User: The target is the beta-lactamase-inhibitor-like PepSY-like domain-containing protein from Moorena.

Target sequence: MEMSLLRKFSLTLVSFLALSLPAGKGFAQSFGGIYQEISISEVPAPAITAATVAAGVSPTDAAIEIGADGKLIYGLSGQNSQGNRFEVDVNAIGEIQQVEEEIDQSQVPPPVLKGLRVWLPDFQPTVIRRSVRATDVIYEFNGKDVQGNNLQIEMPSKGGRLILFTY

Starting minibinder: DIDSIIIMDEDSNFILKIEIDEDGDASSLYAFKKDENGEYSEFEPQEGLEFEFDVKASVKEILEQYNEISEELQELAEELQ

Here is the predicted structure of the unmutated complex.
């Protein structure tokens, strides 16, 4: 199966901005920016170094993300020493935006999992990730609805909101 | 406890936020449109736009409710540019 058919759709920037919504609702940066796979050799050395330190292994795959604000983020991914897939989103000078890891359902905090089951009882995620960001930890659930539409659900570890992204 | 649900769609230029009250019912609905700089700002649905989310519904039902109003919200967002 070609890598392009497994293209990861990242909503990281939208989720960060959604966490900052005030009452009356000033708002998140765009989602739906550009996501494109690139060669690992095209990634700046500071980004590779930072991702390697964060993941504990060298990333094997790379992609770029360009948000509506024009800022470029490198998504550097691979399989860590525990066999789990990871991604580090990092800018060209090595500043990390998030560290994601695929996890088992048993690694989801019970309040988050309960919230998912209560509010979306017919949703069956096929991939679960933990995303560690500067100020929070987000749990991401990818899957399909009963009609086959792609869904990504994001829930902060602290609770409070549920983000539903259809694509 | 969930106190809000945010719905986003790859194909739309707006984001919907539904606030949840202490009883678990939808209490407020906000819509945000993207401006020319990529920043989102709130807009109000027109007074005649009537909708109500059943936020404890299945994923299918929530998406159906979203789809029913999303075309109207997108048209409104474009009119308010």

Model: All structures here are computed, so every effect on binding is a prediction rather than a measurement.

User: What happens in the first round, with binder Asp11 to Lys?

Model: It is predicted to improve binding and is carried forward. Neither side chain makes a lasting target contact from this loop. The binder shifts, separating its Lys56 from target Trp119 and its Val59 from target Leu151. The charge reversal may matter, but the contacts don't explain the gain.

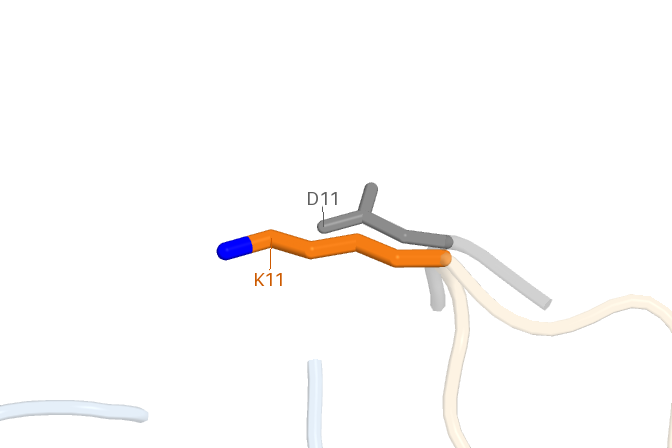
Binder Asp11 to Lys, old side chain gray and new orange, with no target residue (otherwise blue) near enough to draw. Dashes in these pictures mark polar contacts in a single prediction; the description keeps to bonds found in a majority of the models.

User: And Glu10 to Asp, next door?

Model: This is a predicted gain, and it stays. The loop residue keeps its packing against target Ser30 and Tyr167 and its backbone hydrogen bond with Thr166, and adds a hydrogen bond to Ser30. Binder Asp9 now hydrogen-bonds to target Thr166, although binder Ile7 leaves target Leu164. The shorter acid probably places these polar groups better.

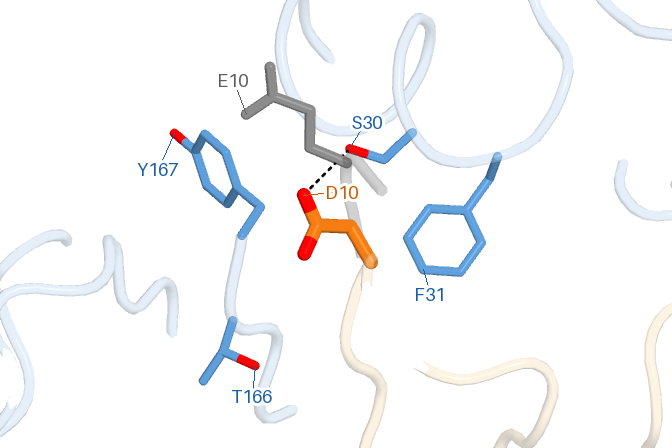
Binder Glu10 to Asp, with target Ser30, Phe31, Thr166 and Tyr167.

User: What does Ile2 to Arg do?

Model: Predicted affinity is far lower than for the best design so far. Isoleucine in this terminal loop rests against target Trp119 and Leu162, whereas the arginine variant cannot be placed reliably. A charged group likely suits that hydrophobic patch poorly.

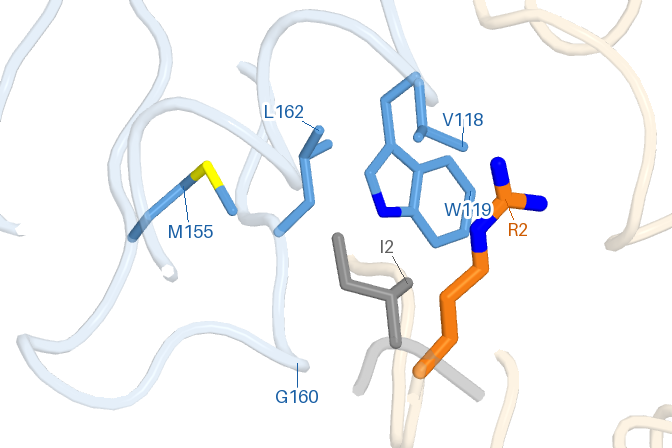
Binder Ile2 to Arg, with target Trp119, Met155 and Leu162.

User: How about Ser41 to Tyr, in the fourth strand?

Model: It comes out behind in the prediction. Neither residue engages the target consistently. Binder Ile2, Ile5 and Ile7 gain hydrophobic contacts, while binder Asp9 loses its hydrogen bond to target Thr166. That bond may outweigh the added packing, though the link is indirect.

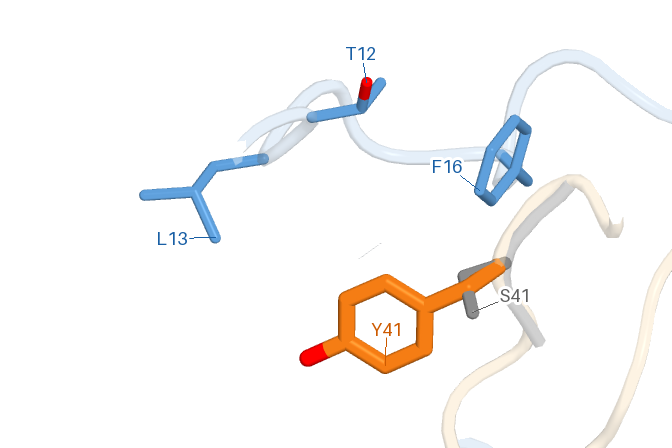
Binder Ser41 to Tyr, with target Thr12, Leu13 and Phe16.

User: What follows from Asp1 to Met?

Model: A large predicted loss. The binder's first residue keeps its backbone hydrogen bond with target Gly160, but methionine finds no packing of its own. The binder moves, and its Val59 loses both packing and a backbone hydrogen bond to target Asp122. The cost may lie in that distant change.

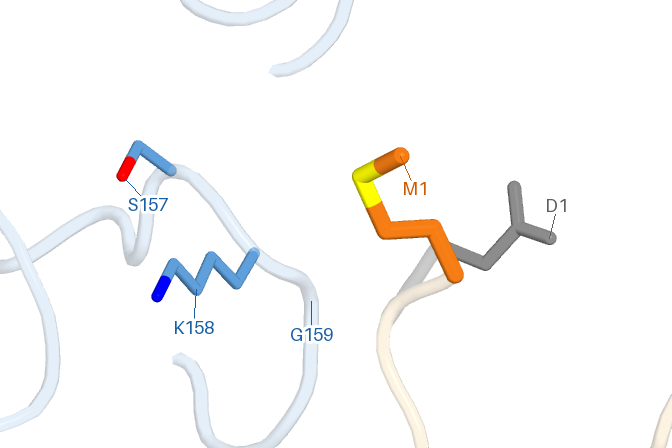
Binder Asp1 to Met, with target Ser157, Lys158 and Gly159.

User: And Met8 to Leu, in the first strand?

Model: It is predicted to impair binding greatly. Methionine lies against target Pro22, Phe31 and Phe165. Leucine holds both rings and the backbone pairing, but loses Pro22 and an additional hydrogen bond to target Thr166. Binder Asp9 and Val59 lose their hydrogen bonds too. This pocket seems to need methionine's longer, flexible reach.

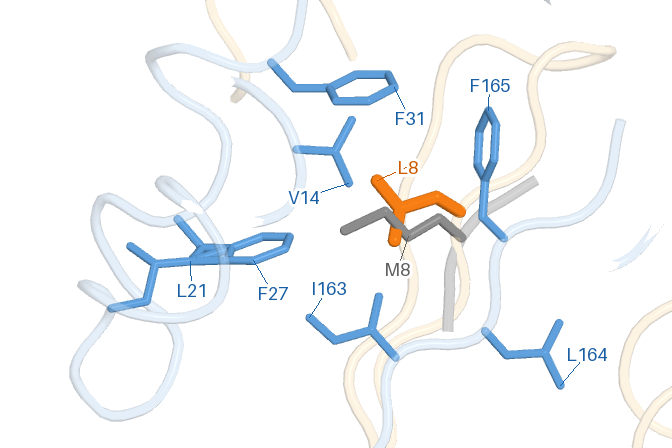
Binder Met8 to Leu, with target Phe27, Phe31 and Phe165.

User: What about Ile5 to Leu, on the same strand?

Model: Predicted affinity is lower. Both isomers touch target Leu162, but the binder resettles and its Asp9 no longer hydrogen-bonds to target Thr166. Isoleucine branches close to the backbone, which favors strands, so leucine may support this strand less well.

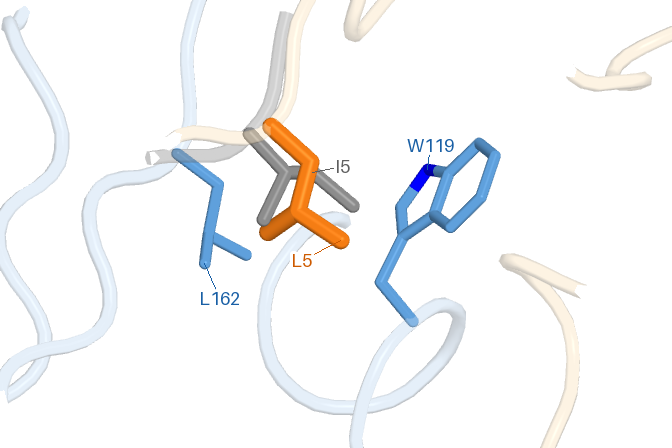
Binder Ile5 to Leu, with target Trp119 and Leu162.

User: How does Phe43 to Tyr fare?

Model: It comes out far behind in the prediction. Neither ring has a stable target contact from this loop, yet binder Ile20 and Val55 come off target Trp119, and binder Val59 moves from target Leu120 to Trp119. The added hydroxyl might disturb the binder's own packing and, through it, the interface.

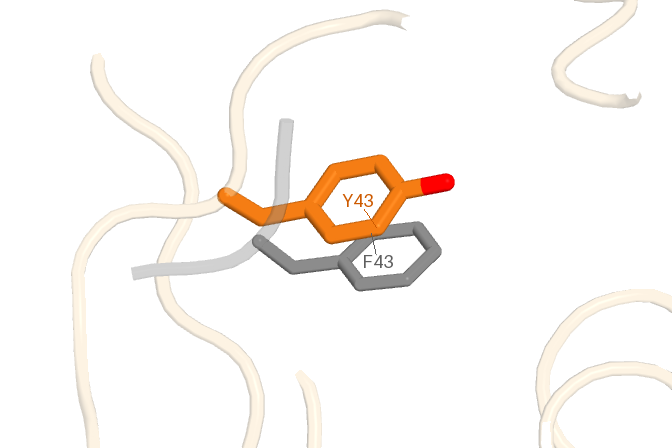
Binder Phe43 to Tyr, with no target residue close enough to show.

User: And the opposite exchange nearby, Tyr40 to Phe?

Model: Predicted binding is essentially unchanged, so tyrosine stays. Either ring on the fourth strand meets target Phe31, suggesting the hydroxyl is dispensable. New contacts elsewhere with target Phe9 and Val14 bring no clear benefit.

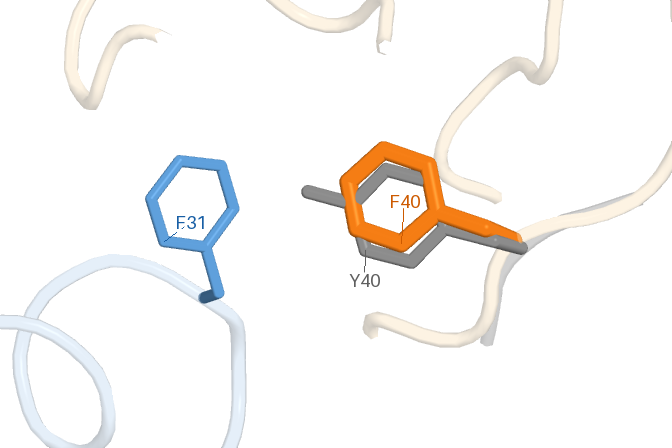
Binder Tyr40 to Phe, with target Phe31.

User: What does the round with Glu39 to Tyr give?

Model: A predicted loss. Glutamate on this strand has no regular target partner, while tyrosine reaches target Gly32 and Ala68. Meanwhile binder Lys60 slides from target Val146 to Gln147. The new contact may draw the binder into a less favorable position.

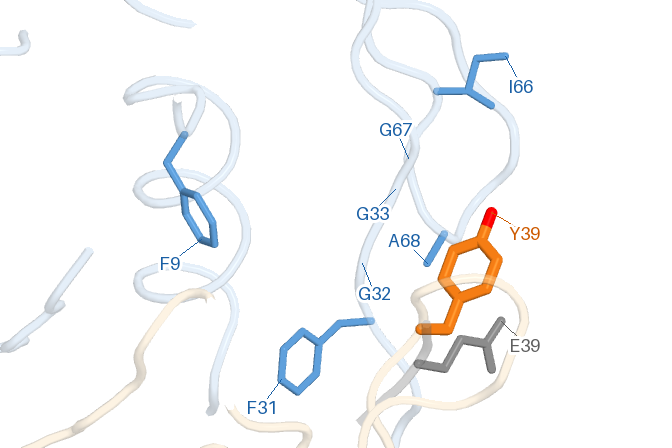
Binder Glu39 to Tyr, with target Phe31, Gly32 and Ala68.

User: Back on the first strand, what about Ile6 to Thr?

Model: Predicted affinity is much lower. Threonine preserves the backbone pairing with target Leu162 and Leu164 and still touches Ile163, but gives up Arg161. The binder's hydrogen bonds from Asp9 to target Thr166 and from Val59 to target Asp122 also go. Both side chains are beta-branched, so isoleucine's size and hydrophobicity are probably what count.

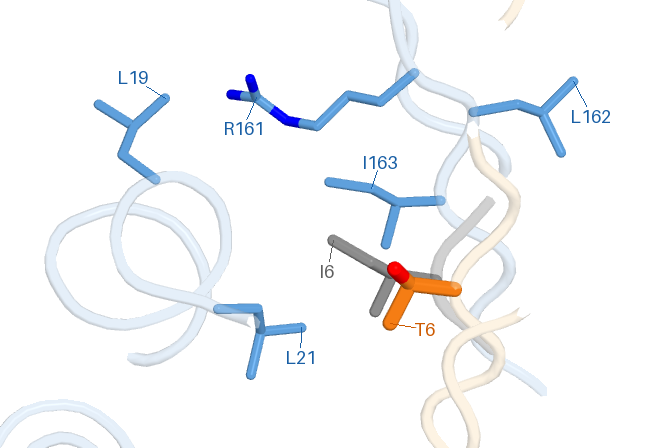
Binder Ile6 to Thr, with target Arg161, Leu162 and Ile163.

User: And Asp3 to Gln?

Model: This substitution is predicted to impair binding. Either loop residue sits against target Gly160 and pairs with its backbone. Binder Leu29 and Tyr30 gain contacts, while binder Lys60 loses target Val146. Removing a negative charge near target Arg161 could matter, but the contacts offer no clear cause.

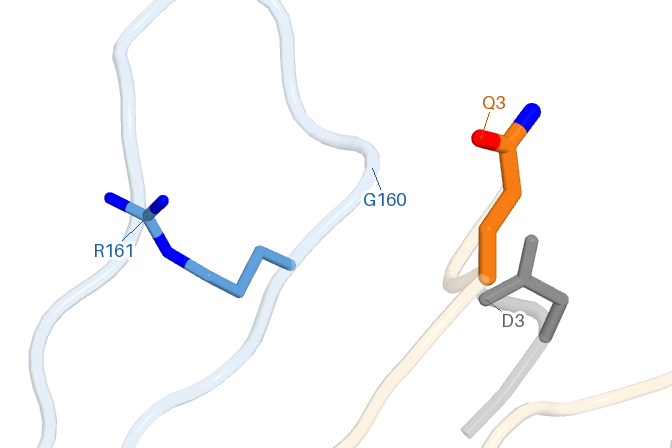
Binder Asp3 to Gln, with target Gly160 and Arg161.

User: What comes of Ala57 to Tyr?

Model: The predicted loss is large. Alanine in this loop only grazes target Trp119, and tyrosine finds no lasting partner. Binder Val55 leaves target Trp119, and binder Val59 leaves target Asp122. Accommodating the bulky ring may displace this whole stretch.

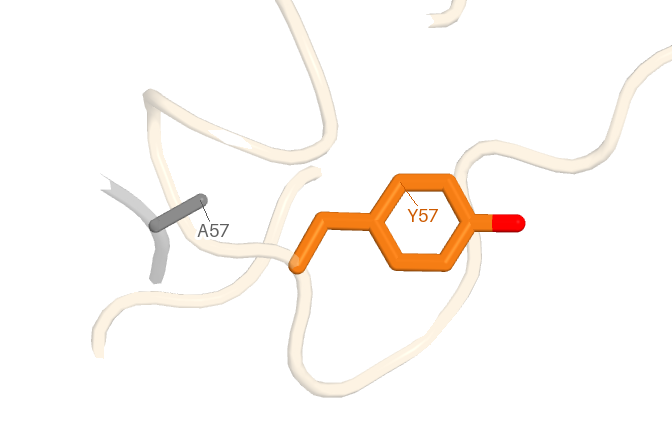
Binder Ala57 to Tyr, with no target residue within drawing distance.

User: How about Leu63 to Ala, in the helix?

Model: It falls far behind the best design so far in the prediction. Leucine nestles against target Asp145, Leu164 and Thr166, and alanine holds none of them. Shortening it likely leaves a gap that new contacts elsewhere, with target Trp119 and Phe9, cannot offset.

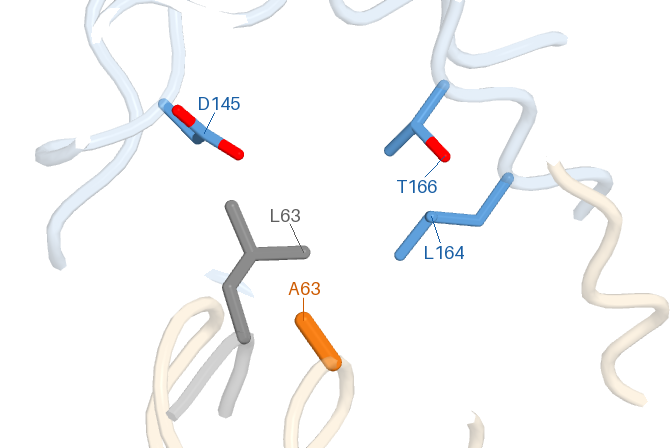
Binder Leu63 to Ala, with target Asp145, Leu164 and Thr166.

User: And Asp9 to Ser, on the first strand?

Model: Predicted affinity is higher, and the substitution is kept. Serine hydrogen-bonds to target Thr166 as aspartate does. Binder Ile2, Ile5 and Met8 add packing with target Pro156, Trp119 and Phe27 respectively, while binder Tyr40 leaves target Phe31. A small, neutral residue may let the strand settle better while retaining the bond.

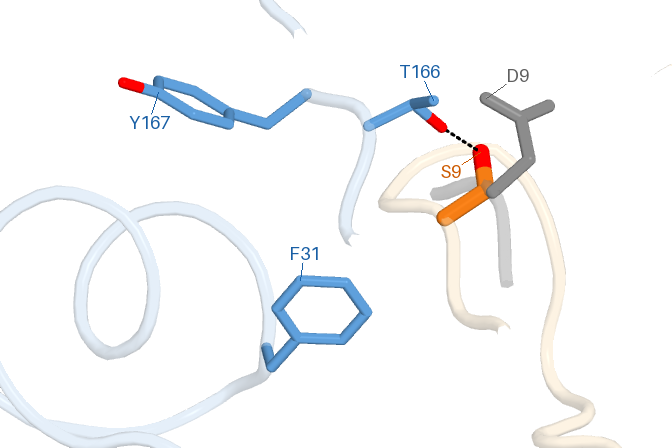
Binder Asp9 to Ser, with target Phe31, Thr166 and Tyr167.

User: Which design is best overall?

Model: The one combining Asp9 to Ser, Glu10 to Asp and Asp11 to Lys. It comes out far ahead of the start in the prediction, with a confidently modelled interface in which binder Lys11 hydrogen-bonds to target Asn149.

Its sequence: DIDSIIIMSDKSNFILKIEIDEDGDASSLYAFKKDENGEYSEFEPQEGLEFEFDVKASVKEILEQYNEISEELQELAEELQ

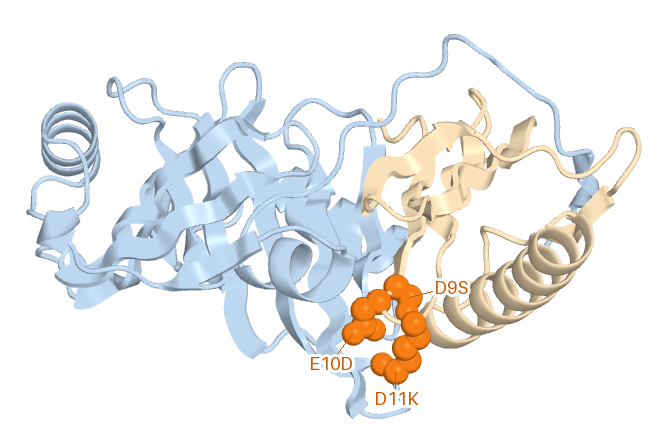
The whole final complex, target pale blue and binder pale orange, with the substituted side chains as orange spheres.

User: What does this target want from a binder?

Model: The predictions favor a binder whose first strand and flanking loops pair with the target backbone from Gly160 to Thr166. Along it, hydrophobic shape matters: binder Ile2 and Ile5 against target Trp119 and Leu162, binder Ile6 against target Arg161, and a flexible Met8 among target Pro22, Phe27, Phe31 and Phe165. Where the strand ends, they favor short polar residues at binder positions 9 and 10, followed by lysine.

The binder's helix supplies Leu63, where a full-sized hydrophobic side chain is preferred, and Val59, whose hydrogen bond to target Asp122 disappears in several large predicted losses. Later binder strands and loops also contact the target between Leu6 and Leu21, though these rounds say little about that region's worth.

The predictions disfavor arginine at binder position 2, leucine at 5 or 8, smaller residues at 6 or 63, and the replacements tried for Asp1 and Asp3. Either ring tried serves at binder position 40, but introducing tyrosine at 39, 41, 43 or 57 lowers predicted affinity, even where it adds a contact.